Student: What stands out at this site?

Tutor: A phenylalanine on a target helix, part of an aromatic patch bordered by polar and charged side chains.

Student: The target is a predicted SnoaL-like aldol condensation-catalyzing enzyme from Streptomyces, possibly one domain of it: MSSHQVHFVSEYLETVWNQGQTDLADKYLAADLIQHNPNLPDGREPLVEFIKGFRKQLPDARFEIKRAASSGELVFVHTHFRATATDRGSVVVEIFRLEGGLIVEHWDVRDEIPETTVSGHDVV

The starting minibinder has 85 residues: SRIDRASDEIDRVLERVYRKQGLSDREALRLRVATMFGDGEFLKLASKVESDEDFKELLEALGEIRGFTEERKEEILERWRRAKQ

The two are predicted to dock like this:
């Protein structure tokens, strides 16, 4: 069911990224994770190492899920990233492929949130 | 640990840059965020890093956290140098 997949990915983002519980990463990520972020190699181990460094550098950072959907094996998550509570932040779309109950492949796109928009509506 | 040492090095280098160059708290936060996440934004904000040595130290420490190859580090360094011209 699509709601179970979205819940699983949401739990991953909260547990591993927002709370920094990287010792639980193998519950969510395949060891041979395929990575499409241009600045990360394939694999769970290098991703966990990055998350550890990320948490040390930005201890107050959070990803807030704004919208999510699933289609087949894919889960799409629209997030608002803030480095601190007062940070305007970034919009991030995360895409995960799930196979055998694990995240096996990852893509993302990120952009800075501008101070204003033409419409007056928030980007997130 | 290796990640702990790399993270400490990033802090040390960024603190040195902030002091030498007079970055505001907001500018410093944006540079740190760009360091962790954004290759393109990293180069824009890292242009505020004036010293070749400071940038190379930052890049080396980031490479430990990001898992950069030597080839990737060389590419980033060359792009940064070109951006400063």
């Amino acid at each position: 069911m699509s709601s179970h997949q979205v819940h699983f990915v949401s739990e991953y983002l909260e547990t591993v990224w927002n709370q920094g519980q990287t010792d639980l990463a193998d519950k969510y990520l395949a060891a041979d994770l395929i990575q499409h972020n241009p600045n990360l190699p394939d694999g769970r181990e290098p991703l966990v190492e990055f998350i550890k460094g990320f948490r040390k550098q930005l201890p107050d950072a959070r990803f807030e899920i704004k919208r999510a959907a699933s289609s087949g094996e894919l889960v799409f998550v629209h997030t608002h990233f803030r480095a601190t509570a007062t940070d305007r932040g970034s919009v991030v779309v995360e895409i995960f492929r799930l196979e055998g109950g694990l995240i096996v492949e990852h893509w993302d796109v990120r952009d800075e949130i501008p101070e204003t928009t033409v419409s007056g509506h928030d980007v997130v | 640990s290796r990640i702990d040492r790399a993270s400490d090095e990033i802090d040390r280098v960024l603190e040195r840059v902030y002091r030498k160059q007079g970055l505001s708290d907001r500018e410093a936060l944006r540079l740190r965020v760009a360091t962790m996440f954004g290759d393109g934004e990293f180069l824009k904000l890292a242009s505020k890093v004036e010293s070749d040595e400071d940038f190379k130290e930052l890049l080396e420490a980031l490479g430990e956290i990001r898992g950069f190859t030597e080839e990737r580090k060389e590419e980033i360094l060359e792009r940064w140098r070109r951006a400063k011209q």

How are variants judged?

Tutor: Each is built on the best design so far, the reference, and compared with it. Only improvements carry forward. All structures and binding effects here are inferred by computation, not observed.

Student: What does I3→N/L29→Y do?

Tutor: Predicted affinity falls sharply, and no reliable pose emerges. Binder I3 lay against target E49 and K52, and L29 against target A83 and T84. Asparagine is more polar and tyrosine bulkier, so either could spoil the fit.

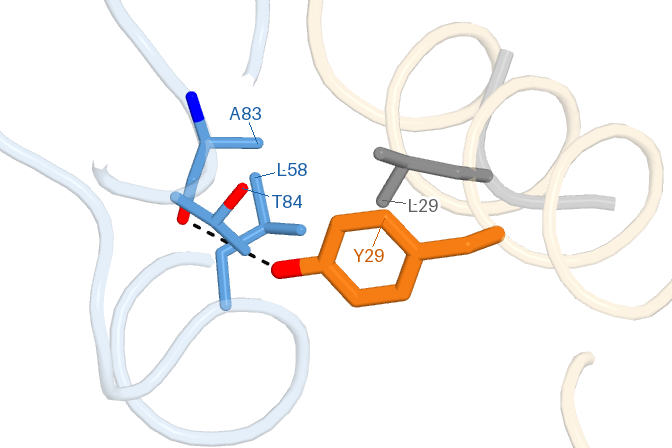
L29→Y near target L58, A83 and T84, with the old side chain gray, the new orange and target residues blue. The close-ups each come from a single predicted structure, whose polar contacts are dashed; the discussion ignores those that don't recur across predictions.

Student: And D11→E/L29→K/F37→K/F68→Y?

Tutor: It is predicted to impair binding severely, leaving the binder's placement uncertain. F37, on binder helix 2, nestled among target F50, F54, F81 and R110. Lysine would bring charge into that largely aromatic patch, though the other changes may contribute.

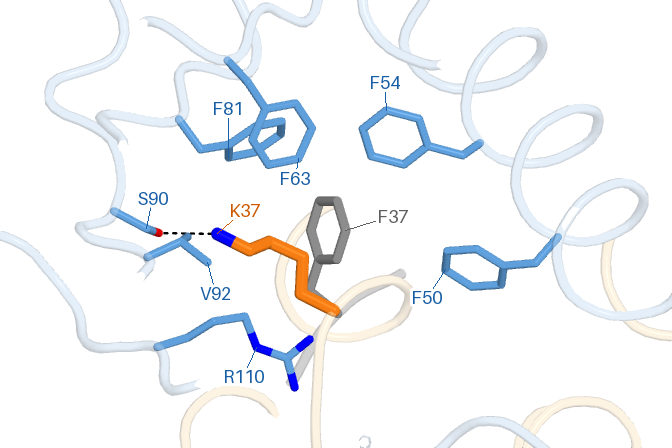
F37→K among target F50, F54, F81 and R110.

Student: What about D4→S/D11→E/R30→K/F37→Y?

Tutor: Predicted affinity decreases greatly, with no dependable pose. Binder D4 and R30 formed salt bridges with target K56 and E112, respectively. Serine lacks the charge, lysine has less reach, and tyrosine adds a hydroxyl beside the target's rings. Any could matter.

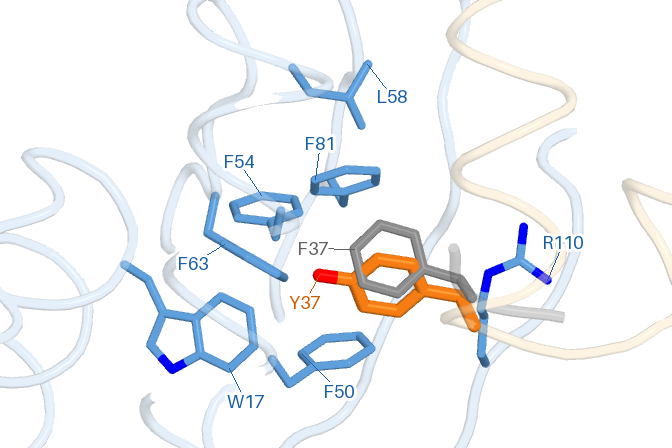
F37→Y beside target F50, F54 and F81.

Student: How does G67→H/E74→R fare?

Tutor: Predicted affinity rises, making this the reference. The binder's loop glycine had no lasting contact, whereas histidine rests on target P41 and P46 and hydrogen-bonds to E49. Binder position 74 makes no steady contact either way, so histidine is the likelier cause.

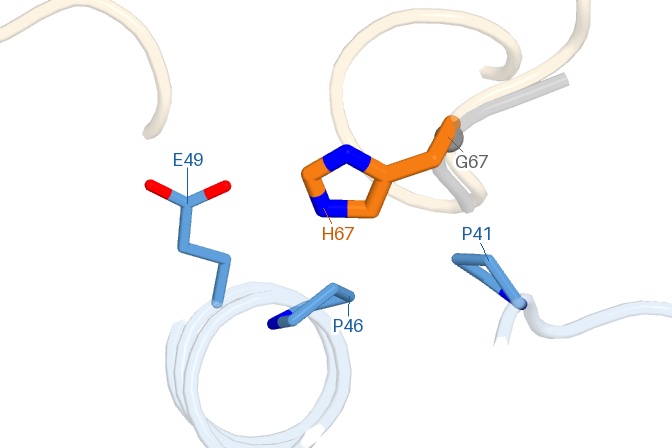
G67→H with target P41, P46 and E49.

Student: What comes of R66→F/W80→F?

Tutor: Predicted affinity increases, and both changes carry forward. On binder helix 4, F66 gives up arginine's hydrogen bond to the target N39 backbone but touches L40 as well as N39 and F50. A ring plausibly suits that partly hydrophobic surface. Binder F37 gains a backbone hydrogen bond to target N39, while binder position 80 stays off the interface.

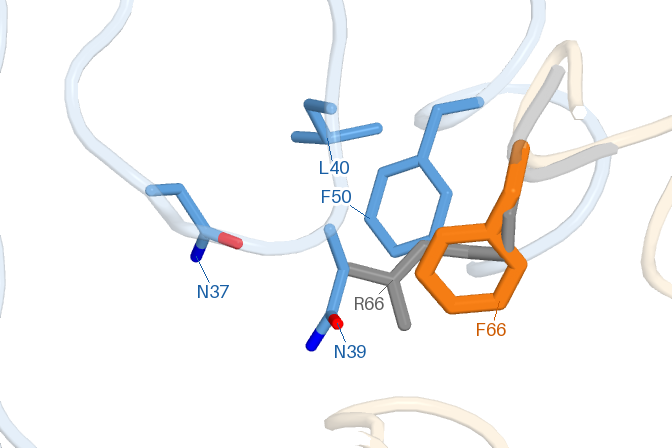
R66→F against target N39, L40 and F50.

Student: And D4→G/H67→Q?

Tutor: Predicted affinity is about level, so the reference stands. The salt bridge from binder D4 to target K56 disappears, and Q67 touches only target P46. That bridge and histidine's hydrogen bond appear dispensable, although a regained bond from binder R72 to target N39 may compensate.

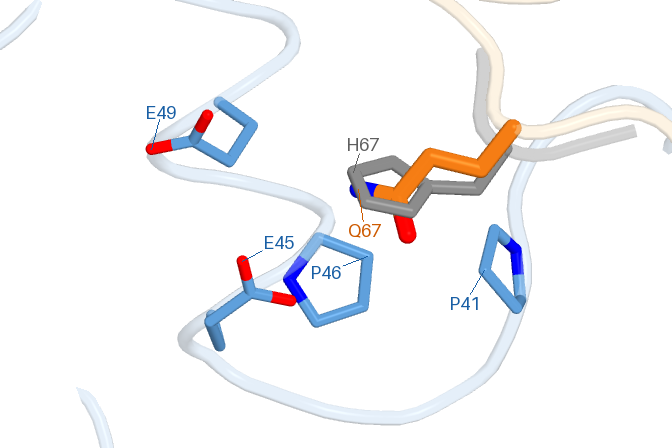
H67→Q near target P41, P46 and E49.

Student: What happens with I10→L/F37→Y?

Tutor: Predicted affinity falls steeply, and the binder cannot be placed reliably. Binder I10 leaned on target Q57, and F37 on target F54, F81 and R110. Burying a hydroxyl without a partner could be costly, but leucine's different branching cannot be excluded.

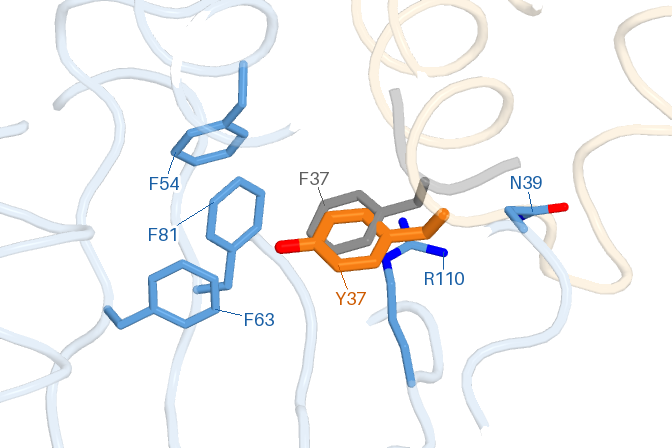
F37→Y near target N39, F54, F81 and R110.

Student: And I3→Y/R32→M/F37→Y/F68→Y?

Tutor: This is predicted to impair binding greatly, again without a trustworthy pose. Methionine cannot reproduce the hydrogen bond from binder R32 to target Q57. Tyrosine at binder position 37 is a recurring suspect, though not isolated.

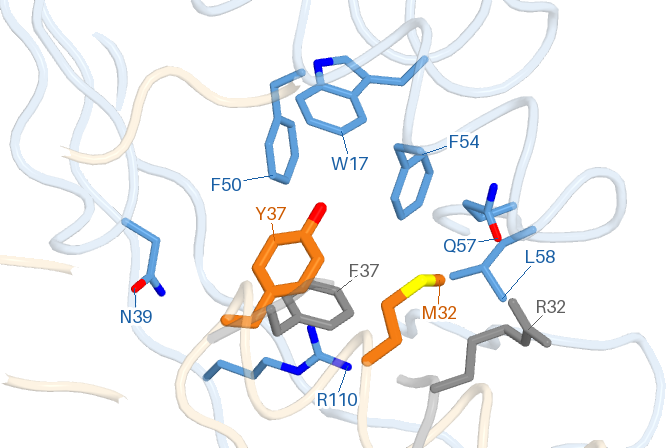
R32→M/F37→Y with target F54, Q57, L58 and R110.

Student: How about L29→A/G38→S?

Tutor: Predicted affinity decreases sharply. Alanine seems too short to keep leucine's contacts with target A83, T84 and D87. In the binder's loop, S38 loses glycine's backbone hydrogen bond to target N39, and neighboring binder D39 loses its salt bridge to target R110. Perhaps that turn needs glycine's flexibility.

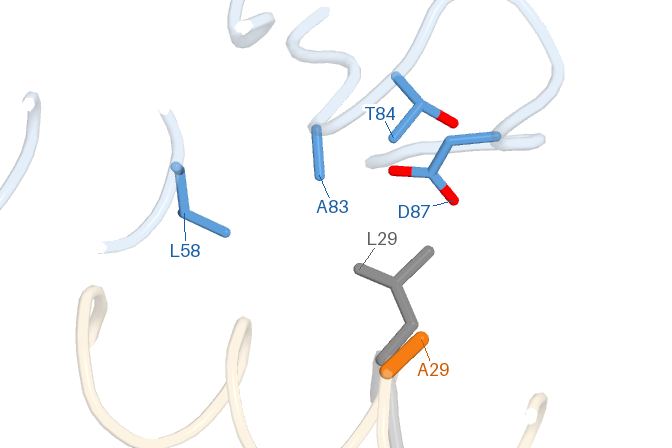
L29→A beside target A83, T84 and D87.

Student: What does R30→N/R32→T give?

Tutor: A large fall in predicted affinity. On binder helix 2, R30 paired with target D87 and E112, while asparagine reaches neither. Binder T32 still touches target L58 but loses the hydrogen bond to Q57. The arginines' reach probably matters.

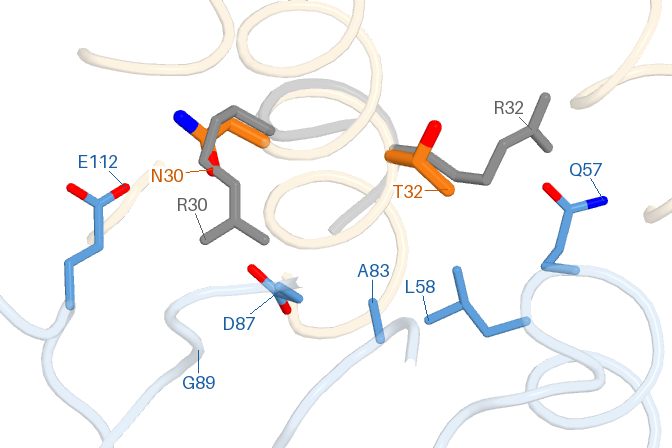
R30→N/R32→T with target Q57, L58, D87 and E112.

Student: And S7→N/D11→S/R32→K/I65→F?

Tutor: Predicted affinity falls a long way. The changed residues keep most of their partners, so contacts explain little. Binder I3 and I10 slip off target K52 and Q57, respectively, suggesting that larger side chains at 7 or 65 displace binder helix 1.

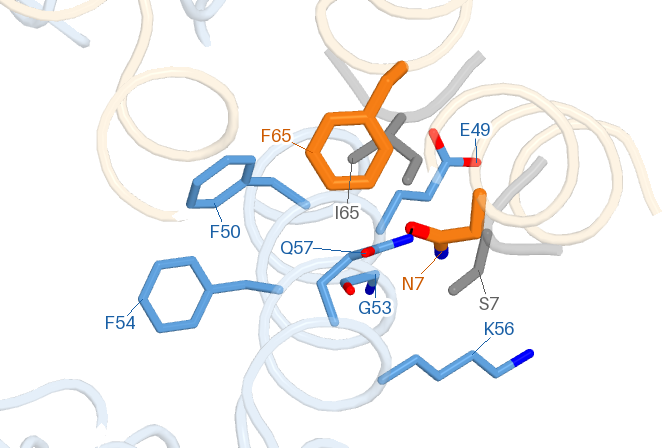
S7→N/I65→F near target F50, G53, K56 and Q57.

Student: What about F66→R/H67→S?

Tutor: It is predicted to impair binding heavily, and no convincing pose remains. The binder's two rings covered target N39, L40, P41, P46, E49 and F50. Losing that cover may hurt, but the starting design docked with arginine and glycine here, so the severity is unexplained.

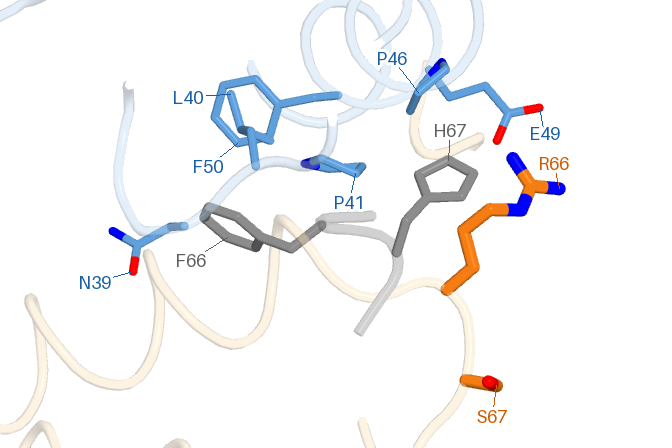
F66→R/H67→S laid onto the reference's pose, near target N39, P41, P46 and F50.

Student: And I65→F/F66→L?

Tutor: Predicted affinity decreases substantially. Binder L66 loses contact with target L40, while F65 still sits on target F50 and G53. Binder I3 again leaves target K52, as in the other F65 variant, hinting that the ring crowds the interface.

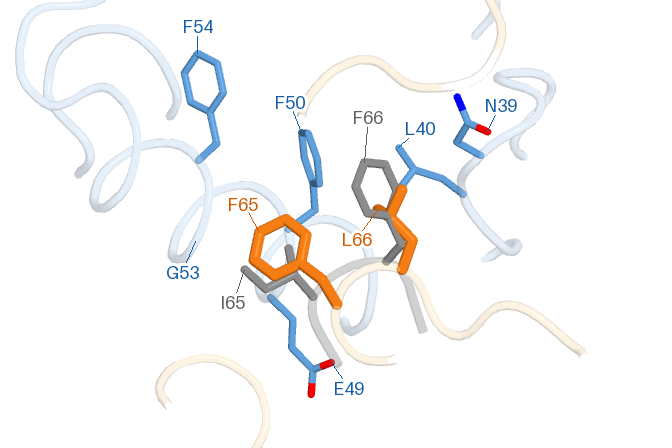
I65→F/F66→L against target N39, L40, F50 and G53.

Student: How does M36→E/D39→A turn out?

Tutor: Predicted affinity falls markedly. Binder M36 lay across target F54, Q57 and L58. Glutamate loses F54 and puts a charge by hydrophobic residues, which is probably costly. Binder A39 trades a salt bridge with target R110 for a backbone hydrogen bond to target N39.

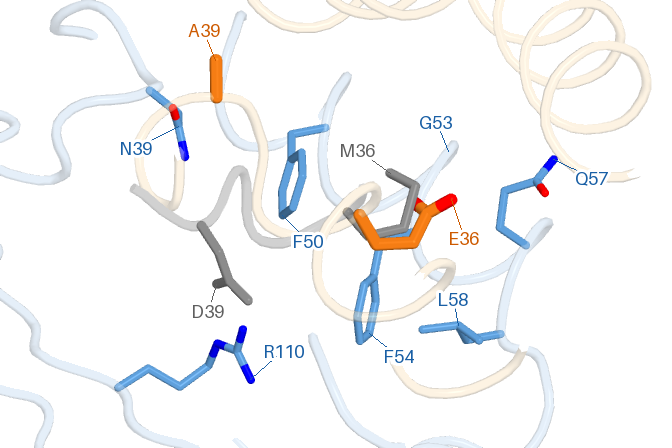
M36→E/D39→A with target N39, F54, L58 and R110.

Student: And D11→S/E50→I/F68→Y/R79→E?

Tutor: This is predicted to improve binding and becomes the reference. Binder S11 keeps the hydrogen bond to target Q57, and loop residue Y68 settles against target N39, which phenylalanine only grazed. Binder F37 also gains target V92. Binder positions 50 and 79 make no steady contact, and no single change can take the credit.

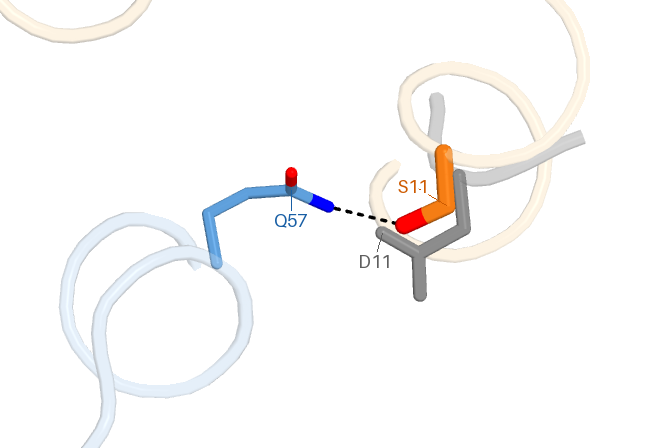
D11→S beside target Q57.

Student: What about I3→V/D39→E/E41→K/I65→R?

Tutor: Predicted affinity decreases greatly, despite a new salt bridge from binder K41 to target D111. Binder V3 loses target K52, and E39 loses target R110. Binder R65 hydrogen-bonds to the target backbone but leaves target G53, while binder R2 and D4 lose their salt bridges. The new polar contacts apparently cannot repay those losses.

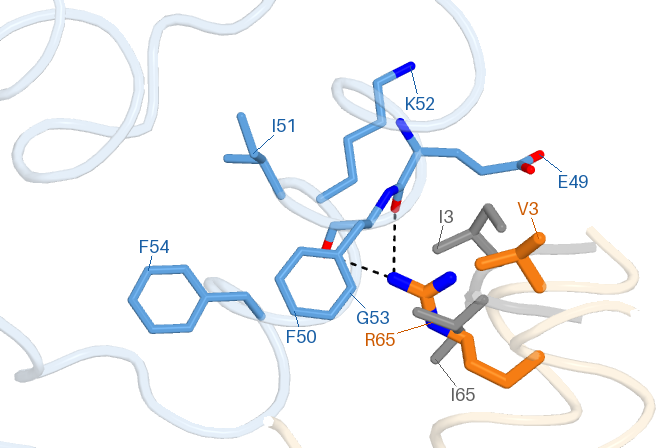
I3→V/I65→R near target E49, F50, K52 and G53.

Student: And R30→K/M36→L/I65→Q/H67→L?

Tutor: Predicted affinity falls sharply. Binder L36 keeps methionine's partners, but K30 loses the salt bridge to target E112, Q65 leaves target F50, and L67 retains only target P46. Binder V33 also parts from target L58, so the damage may be cumulative.

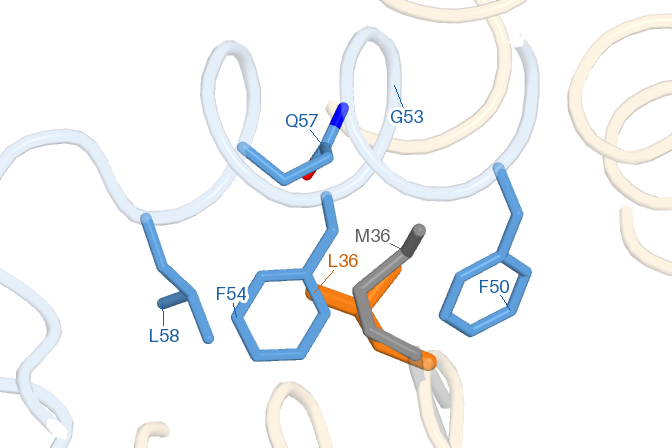
M36→L against target F54, Q57 and L58.

Student: Which design is best overall?

Tutor: The one carrying D11→S/E50→I/R66→F/G67→H/F68→Y/E74→R/R79→E/W80→F. Its predicted affinity is far above the start's, and its interface is confidently modelled.

Its sequence is: SRIDRASDEISRVLERVYRKQGLSDREALRLRVATMFGDGEFLKLASKVISDEDFKELLEALGEIFHYTEERKREILEEFRRAKQ

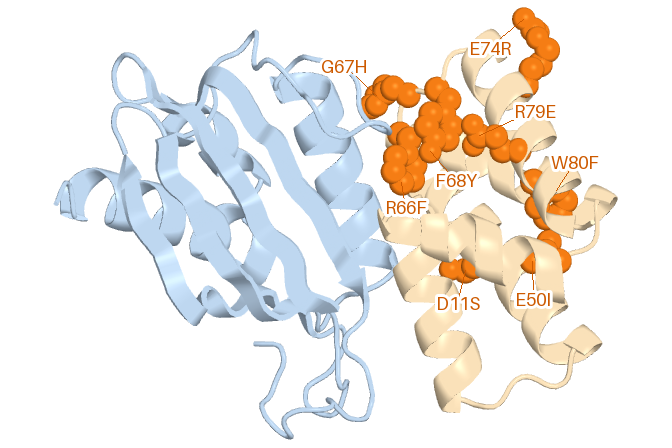
The final complex, with the target pale blue, the binder pale orange and side chains that differ from the start as orange spheres.

Student: So what does this target want from a binder?

Tutor: The predictions favor a hydrophobic center, with binder L29, V33, M36 and F37 covering target F54, L58, F81 and A83, and a compact I65 on target F50 and G53. Beside it, they favor rings at binder positions 66 to 68 along target N39 to P46, though glutamine appears tolerable at 67.

At the rim, they favor binder R30 reaching target E112, D39 pairing with target R110, a long R32 beside target L58, glycine at 38, and small hydrogen-bonding residues at 7 and 11 facing target Q57.

They disfavor charge or a hydroxyl at binder position 37, charge at 36, bulky or polar replacements at 65, and replacing L29 or shortening R30 and R32. Since changes always come in groups, each preference remains an inference.